# Recognition of a YhcG N-terminal domain by a helical minibinder

The surface this binder covers is mostly helical, with exposed aliphatic and aromatic side chains among short loops, polar groups and scattered charges. It belongs to a YhcG N-terminal domain-containing protein from Bacteroidota, and the 71-residue minibinder lays three helices across it. All structures here are modeled, and their implications for binding are estimates that no experiment has tested.

Target sequence: MDNRFTDIIQLIKQSRTNAIKAVNAELINLYWNTGEYISKKIEQSEWGDSVVTELANFIQKQEPEIKGFSDKNIWRMKQFYETYKDFPKLSPLVREISWTNNLLIFSRCKTIEEME

Starting binder: QSVVAMFLSLGMTEDDFVALFRELAEVEDAFLAEDDDEGGSSSAAARRRRLERQFDRVLRRWYRRHKARRQ

Here is the predicted structure of the unmutated complex.
């Protein structure tokens, strides 16, 4: 292997990793805030229980280029906020993990519970 | 039932959760640092399954540790 270019390769890889992390951080903040908003509106009886499906349909019709807001994913945003909102030391840390991997963690925990 | 509810039932404190999630974040950081240029689409699938196993290994270790400590 040619070692003359190790520093440049490391620069490229580090920059790509930083960009991915920045995008992940922005998406996590969006999903946390969306979940918080929906959770509070339902808790305050301002919105009904079907609002997640209604919001997903509204986004699909009015803003079809917005991706990632299926009714299942919106429900998971609400669950994400509600799960971690009361843990001020923990919530910043879970928000450093990408959305996809947070969902994976939930999936693996269900498996562990079943295997007890 | 959520990951938090499961581990709370085993007596984990918030500091325990912080330690658990630091380990999980380290697994993700290592995964992101590797990227997928090592061997094409079949290698990418193998990388993803390895990540899933690493998360599972961490979660099972913490579960067993706290289940054994539960009285």
């Amino acid at each position: 292997m040619d070692n003359r270019f190790t520093d440049i390769i490391q620069l490229i890889k580090q920059s790509r990793t930083n960009a991915i992390k920045a995008v992940n951080a922005e998406l996590i903040n969006l999903y946390w805030n969306t979940g918080e908003y929906i959770s509070k509106k339902i808790e305050q009886s301002e919105w009904g229980d079907s609002v997640v499906t209604e919001l997903a349909n509204f986004i699909q019709k009015q803003e079809p280029e917005i991706k990632g807001f299926s009714d299942k994913n919106i429900w998971r945003m609400k669950q994400f906020y509600e799960t971690y909102k009361d843990f001020p030391k923990l919530s910043p840390l879970v928000r450093e993990i990408s959305w996809t991997n947070n969902l994976l963690i939930f999936s693996r925990c269900k498996t562990i519970e079943e295997m007890e | 039932q959520s990951v938090v509810a499961m581990f709370l039932s085993l007596g984990m404190t918030e500091d325990d959760f912080v330690a658990l999630f630091r380990e999980l974040a380290e697994v993700e950081d290592a995964f992101l640092a590797e990227d997928d240029d090592e061997g094409g689409s079949s290698s990418a699938a193998a990388r993803r399954r390895r990540l899933e196993r690493q998360f599972d290994r961490v979660l099972r270790r913490w579960y067993r540790r706290h289940k054994a400590r539960r009285q």

Each step makes one or more substitutions in the working design, the best binder so far.

## Step 1: E52L

Binder E52, in helix 3, rests against target L104 and is replaced by leucine. Predicted binding is essentially unchanged, and the starting design stays. L52 finds no lasting partner, and binder F55 loses L104, while the binder's N-terminus gains contacts with target F106 and C109. These changes may offset one another.

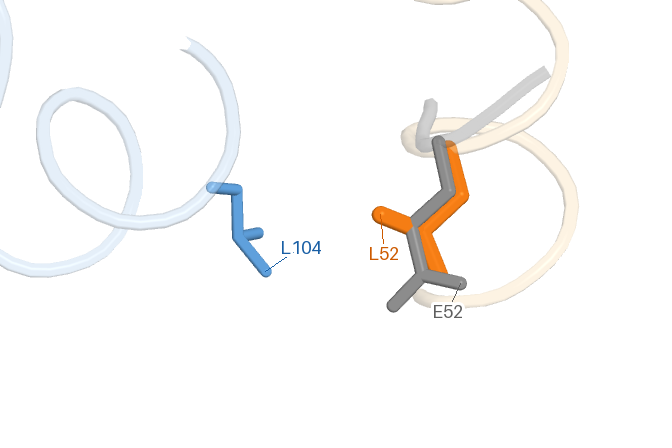
E52L with target L104, showing the old side chain in gray, the new one in orange and the target residue in blue. Here and below, any dashes link polar atoms that lie close in one sampled model; the text follows the consensus of the predictions, so the two can differ.

## Step 2: L51Q

Glutamine replaces binder L51, a helix 3 residue that only grazes target N101. The substitution is expected neither to help nor to hurt and is set aside. Q51 makes equally faint contact, suggesting a peripheral position.

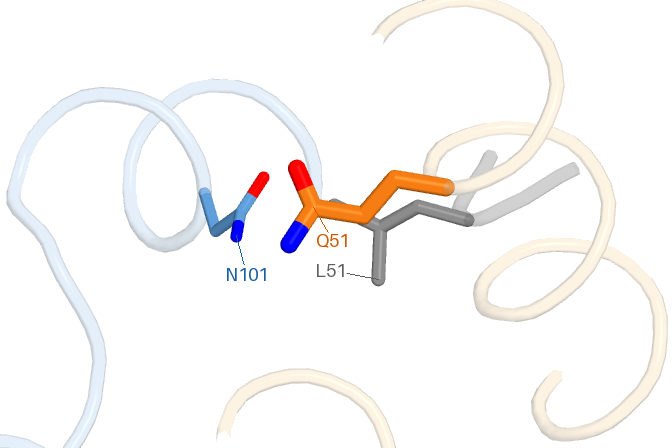
L51Q with target N101.

## Step 3: V3A

In helix 1, binder V3 lies against target F106 and C109. Shortening it to alanine is predicted to stabilize the complex greatly, and V3A enters the working design.

A3 retains only C109, but contacts appear elsewhere: binder M6 meets target I112, binder L32 meets target I20, and binder R60 forms a salt bridge with target E116. Removing the branched side chain may let the whole binder settle more closely.

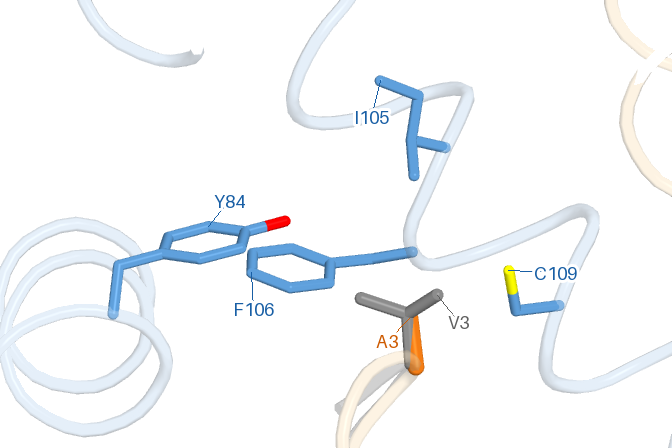
V3A with target Y84, I105, F106 and C109.

## Step 4: Q1K + R48F + L51E

The binder's terminal Q1 contacts target E113. In helix 3, R48 hydrogen-bonds to target N101, and L51 brushes target N101 and L104. Changing them to lysine, phenylalanine and glutamate is expected to hurt, so none is kept.

K1 hardly reaches E113, and F48 has no stable partner, although E51 now bonds to N101. The new bond may be a poor replacement for arginine's, but the three effects cannot be separated.

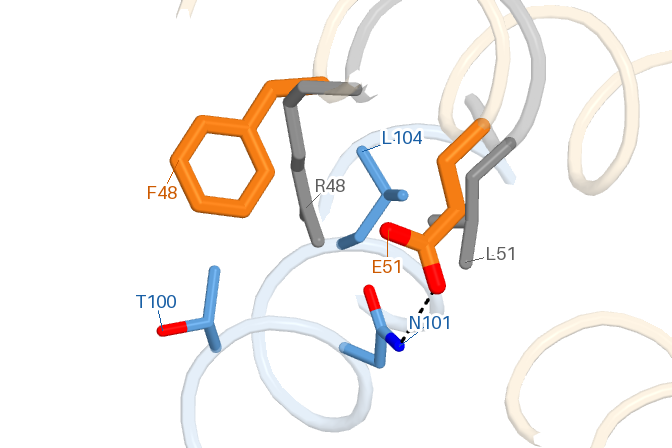
R48F + L51E with target T100, N101 and L104.

## Step 5: F55L + R60A + K67L

These substitutions run along helix 3. Binder F55 covers target N101, L104 and I105; binder R60 contacts target I112 and pairs with E116; binder K67 hydrogen-bonds to the E116 backbone. The combination is predicted to destabilize the complex severely and is discarded.

L55 keeps only L104, and both polar links to E116 disappear. Losing nonpolar coverage and polar anchoring together probably accounts for the cost.

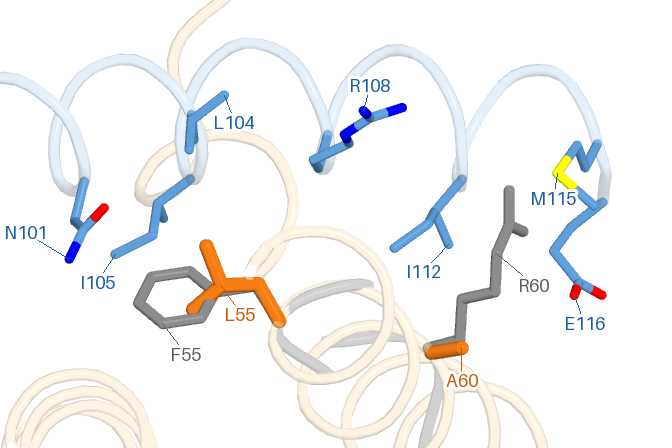
F55L + R60A with target N101, L104, I105, R108, I112 and E116.

## Step 6: L32E

Binder L32, in helix 2, leans on target I20 and K21 and makes a backbone hydrogen bond to T17. Glutamate here is expected to hurt, and leucine stays. E32 holds none of these contacts, and binder E28 loses a hydrogen bond to target S98. Despite the nearby lysine, this patch seems to prefer a nonpolar partner.

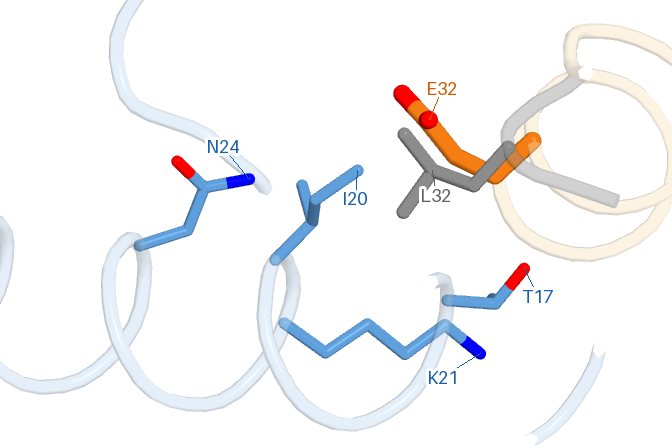
L32E with target T17, I20, K21 and N24.

## Step 7: E28N

Binder E28, in helix 2, fits against target I97 and S98 and hydrogen-bonds to S98, its backbone, and N101. Asparagine is predicted to destabilize the complex and is not adopted.

N28 bonds to N101 and the backbone of target E96 and S98, but the bond to the S98 side chain goes, as does that between binder R48 and N101. A shorter, neutral amide apparently cannot sustain the same network.

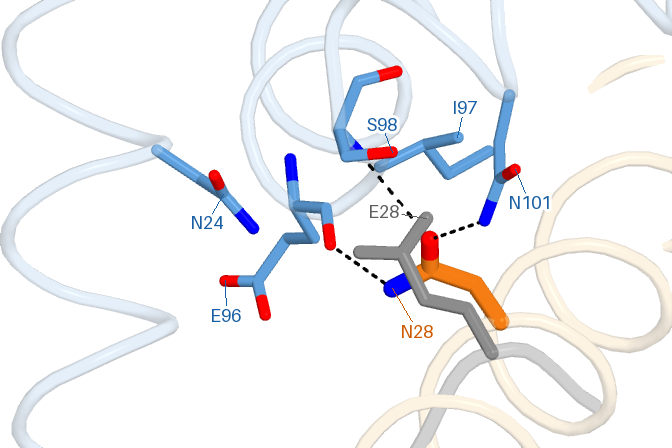
E28N with target N24, E96, I97, S98 and N101.

## Step 8: Y63R

Arginine replaces binder Y63, which lies over target I112 and E116 from helix 3. This is expected to hurt considerably, so tyrosine remains. R63 gains a salt bridge with E116 but leaves I112; binder M6 also loses I112, and binder F21 loses target I105. An added charge pair probably cannot repay the lost hydrophobic packing.

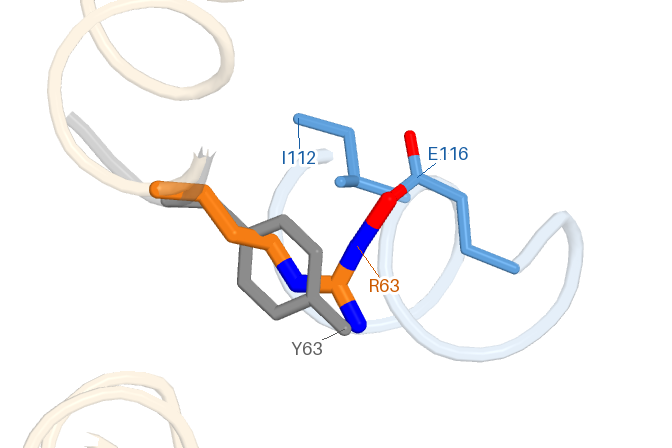
Y63R with target I112 and E116.

## Step 9: F17L + E28D + L51V

Three binder residues become smaller: F17, which meets target L90 from helix 2; E28, bonded to target S98 and N101; and the peripheral L51. The set is predicted to destabilize the complex and is dropped.

L17 and V51 keep their predecessors' contacts. D28 preserves the hydrogen bonds but no longer nestles against target I97 and S98, and binder L32 loses target I20. Aspartate's shorter reach is a plausible cause, though it is not isolated.

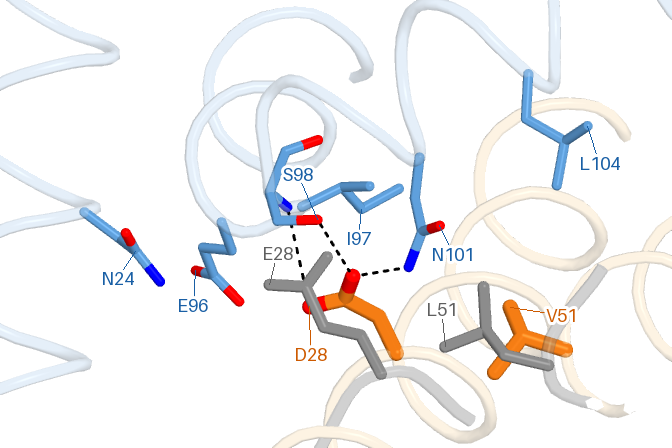
E28D + L51V with target I97, S98, N101 and L104.

## Step 10: R48L

Binder R48, hydrogen-bonded to target N101, becomes leucine. A large destabilization is predicted, and the working design keeps arginine. L48 makes no persistent contact, and the rest of the interface is unchanged. The likely loss is arginine's ability to donate a hydrogen bond at long reach.

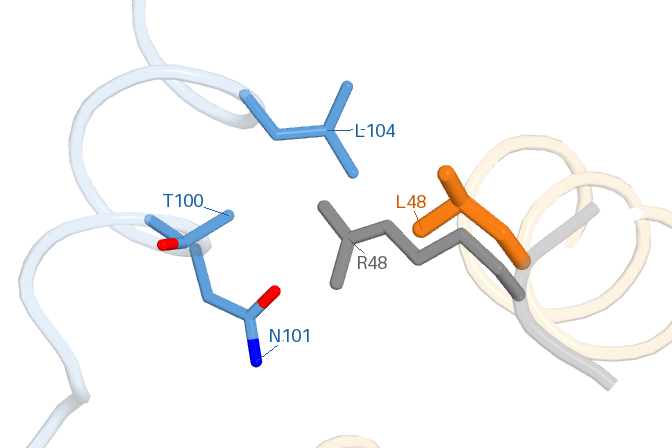
R48L with target T100, N101 and L104.

## Step 11: A25L + L51V + R60L

Binder A25, in helix 2, skims target L93 and I97, as binder L51 does target N101 and L104. Binder R60 contacts target I112 and E116 but sits near the like charge of target R108. The substitutions leave predicted stability about level and are not carried forward.

L25 reaches target E96 and I97, V51 stays marginal, and L60 retains I112 without the salt bridge. Added packing, reduced repulsion and a new bridge from binder E52 to R108 may balance that loss.

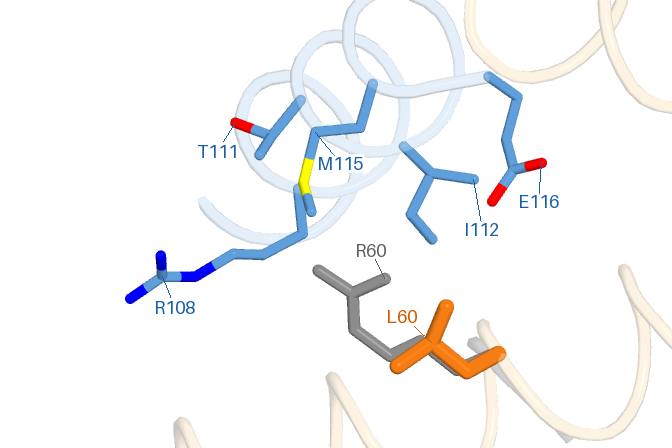
R60L with target R108, T111, I112, M115 and E116.

## Step 12: R48Y

Tyrosine takes the place of binder R48, the partner of target N101. It is expected to hurt greatly and is rejected. Y48 fails to engage the target, although other binder residues gain some packing. Its rigid ring presumably cannot place a donor where flexible arginine does, and it lacks the positive charge.

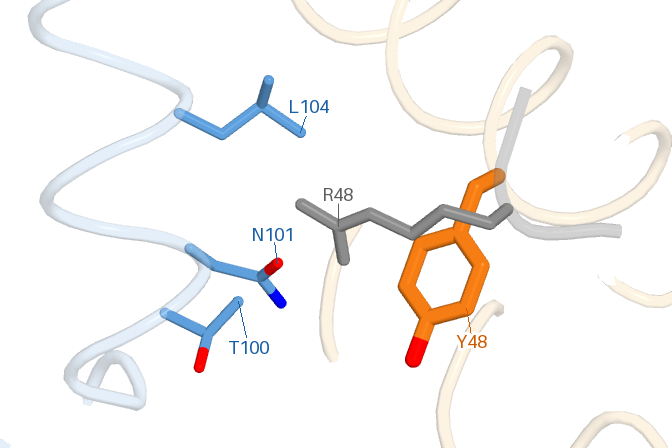
R48Y with target T100, N101 and L104.

## Step 13: S2H + F17L + L32F

Binder S2, in the N-terminal loop, touches target T83. In helix 2, F17 meets target L90, and L32 engages target T17, I20 and K21. Together the substitutions are expected to help, and all three join the working design.

H2 and L17 keep the same partners. F32 retains I20 and the backbone bond to T17 but releases K21, while binder F7 gains target C109. An aromatic ring may suit I20, but the contacts neither clearly explain the gain nor assign it to one substitution.

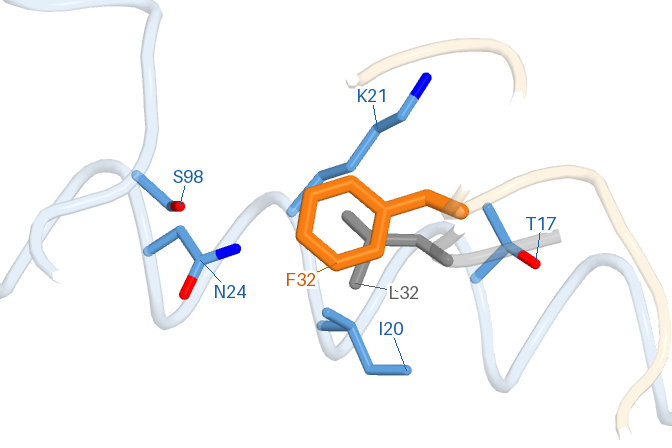
L32F with target T17, I20, K21, N24 and S98.

## Step 14: A3I + R48Q + V58I

Binder A3 touches target C109, binder R48 bonds to target N101, and V58 in helix 3 has no regular target partner. Replacing all three is predicted to destabilize the complex, so the working design stands.

I3 keeps C109, while neither Q48 nor I58 holds the target. Binder M6 and F7 lose target I112 and C109, respectively. Renewed crowding at position 3 and the missing arginine could both contribute.

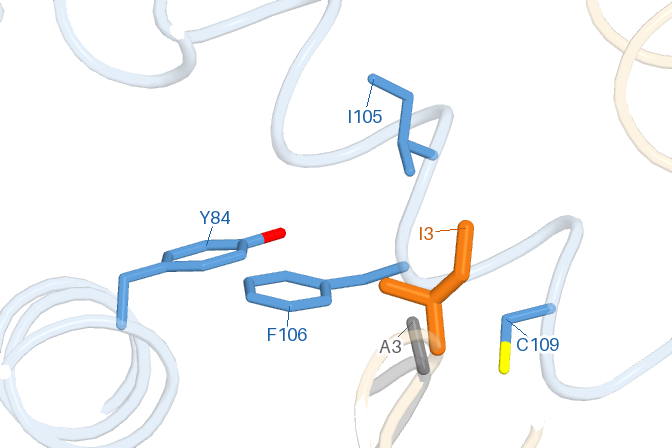
A3I with target Y84, I105, F106 and C109.

## Step 15: L8V + E28L + D29Y

Binder L8, in helix 1, contacts target F87. In helix 2, E28 bonds to target S98 and N101, and D29 forms a salt bridge with target K21. This combination is expected to hurt badly and is discarded.

V8 still meets F87, but L28 merely rests on N101, and Y29 has no consistent partner. Removing both carboxylates, with their hydrogen bonds and charge pairing, is the likeliest explanation.

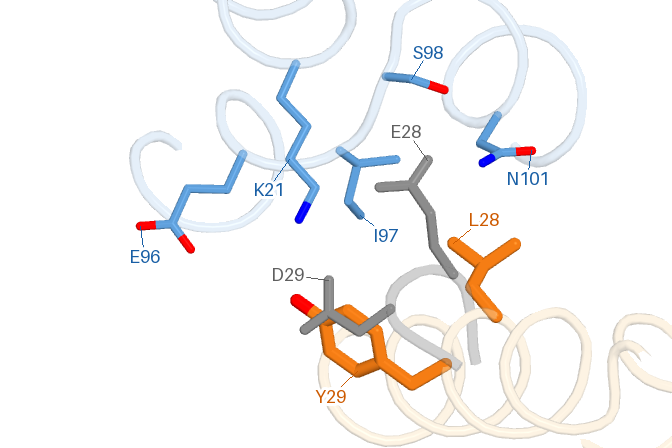
E28L + D29Y with target K21, E96, I97, S98 and N101.

## Step 16: Q1W + V4I + D56Q

Binder Q1 and D56, the latter in helix 3, make glancing contact with target E113 and R108, respectively. V4 in helix 1 sits among target T83, Y84 and F87. The substitutions are predicted to destabilize the complex and are not retained.

W1 reaches target Q79, L103 and F106, I4 adds target L90, and Q56 remains marginal. However, binder H2 loses T83 and binder R60 loses target I112. The added bulk may gain local contact at the expense of overall fit.

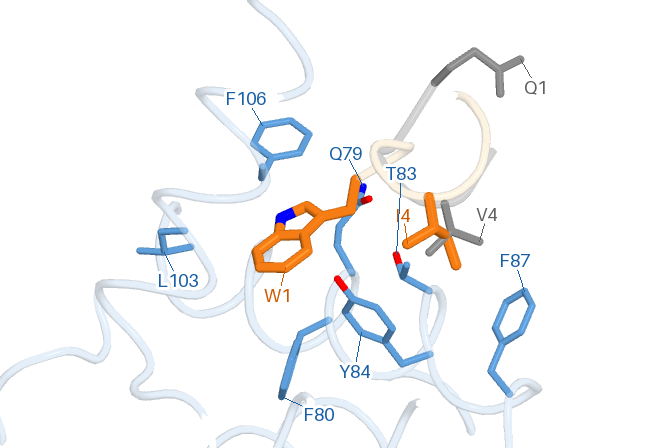
Q1W + V4I with target Q79, T83, Y84, F87, L103 and F106.

## The final design: S2H + V3A + F17L + L32F

The best design combines steps 3 and 13. It is predicted to form a far more stable complex than the starting binder, and its interface is modeled with confidence.

Final binder: QHAVAMFLSLGMTEDDLVALFRELAEVEDAFFAEDDDEGGSSSAAARRRRLERQFDRVLRRWYRRHKARRQ

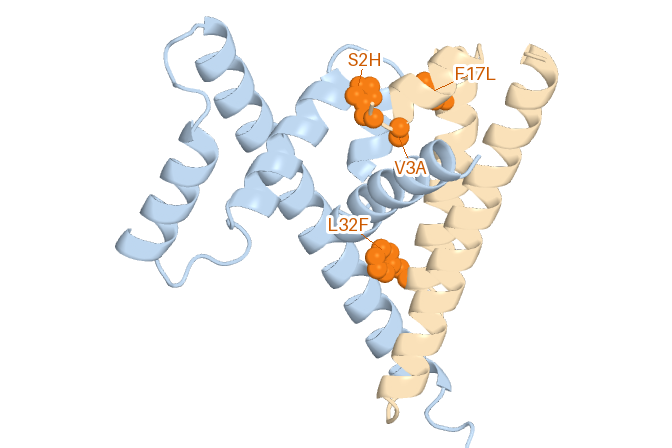
The final complex, with the target in pale blue, the binder in pale orange and the substituted side chains as orange spheres.

## What this target wants from a binder

The predictions favor broad hydrophobic coverage. Binder V4, L8, L17 and F21 cover the target patch around Y84, F87 and L90, while binder M6, F7, F55, L59 and Y63 follow the target helix from L104 to I112. Position 3 does best with a small residue, alanine, and position 32 with a nonpolar one, leucine or phenylalanine, facing target I20.

The favored polar contacts depend on reach as well as chemistry: glutamate at binder position 28 for target S98 and N101, and arginine at 48 for N101. Acidic binder residues also face target K13, K21 and K89, and basic ones gather around target E116, though their individual worth is untested. Binder positions 51 and 52 appear more tolerant.

The models argue against bulk at binder position 3, a negative charge at 32, shorter or uncharged residues at 28, replacing R48, and trading the Y63 ring for a salt bridge. More contact at one position need not improve predicted binding if the rest of the interface loosens.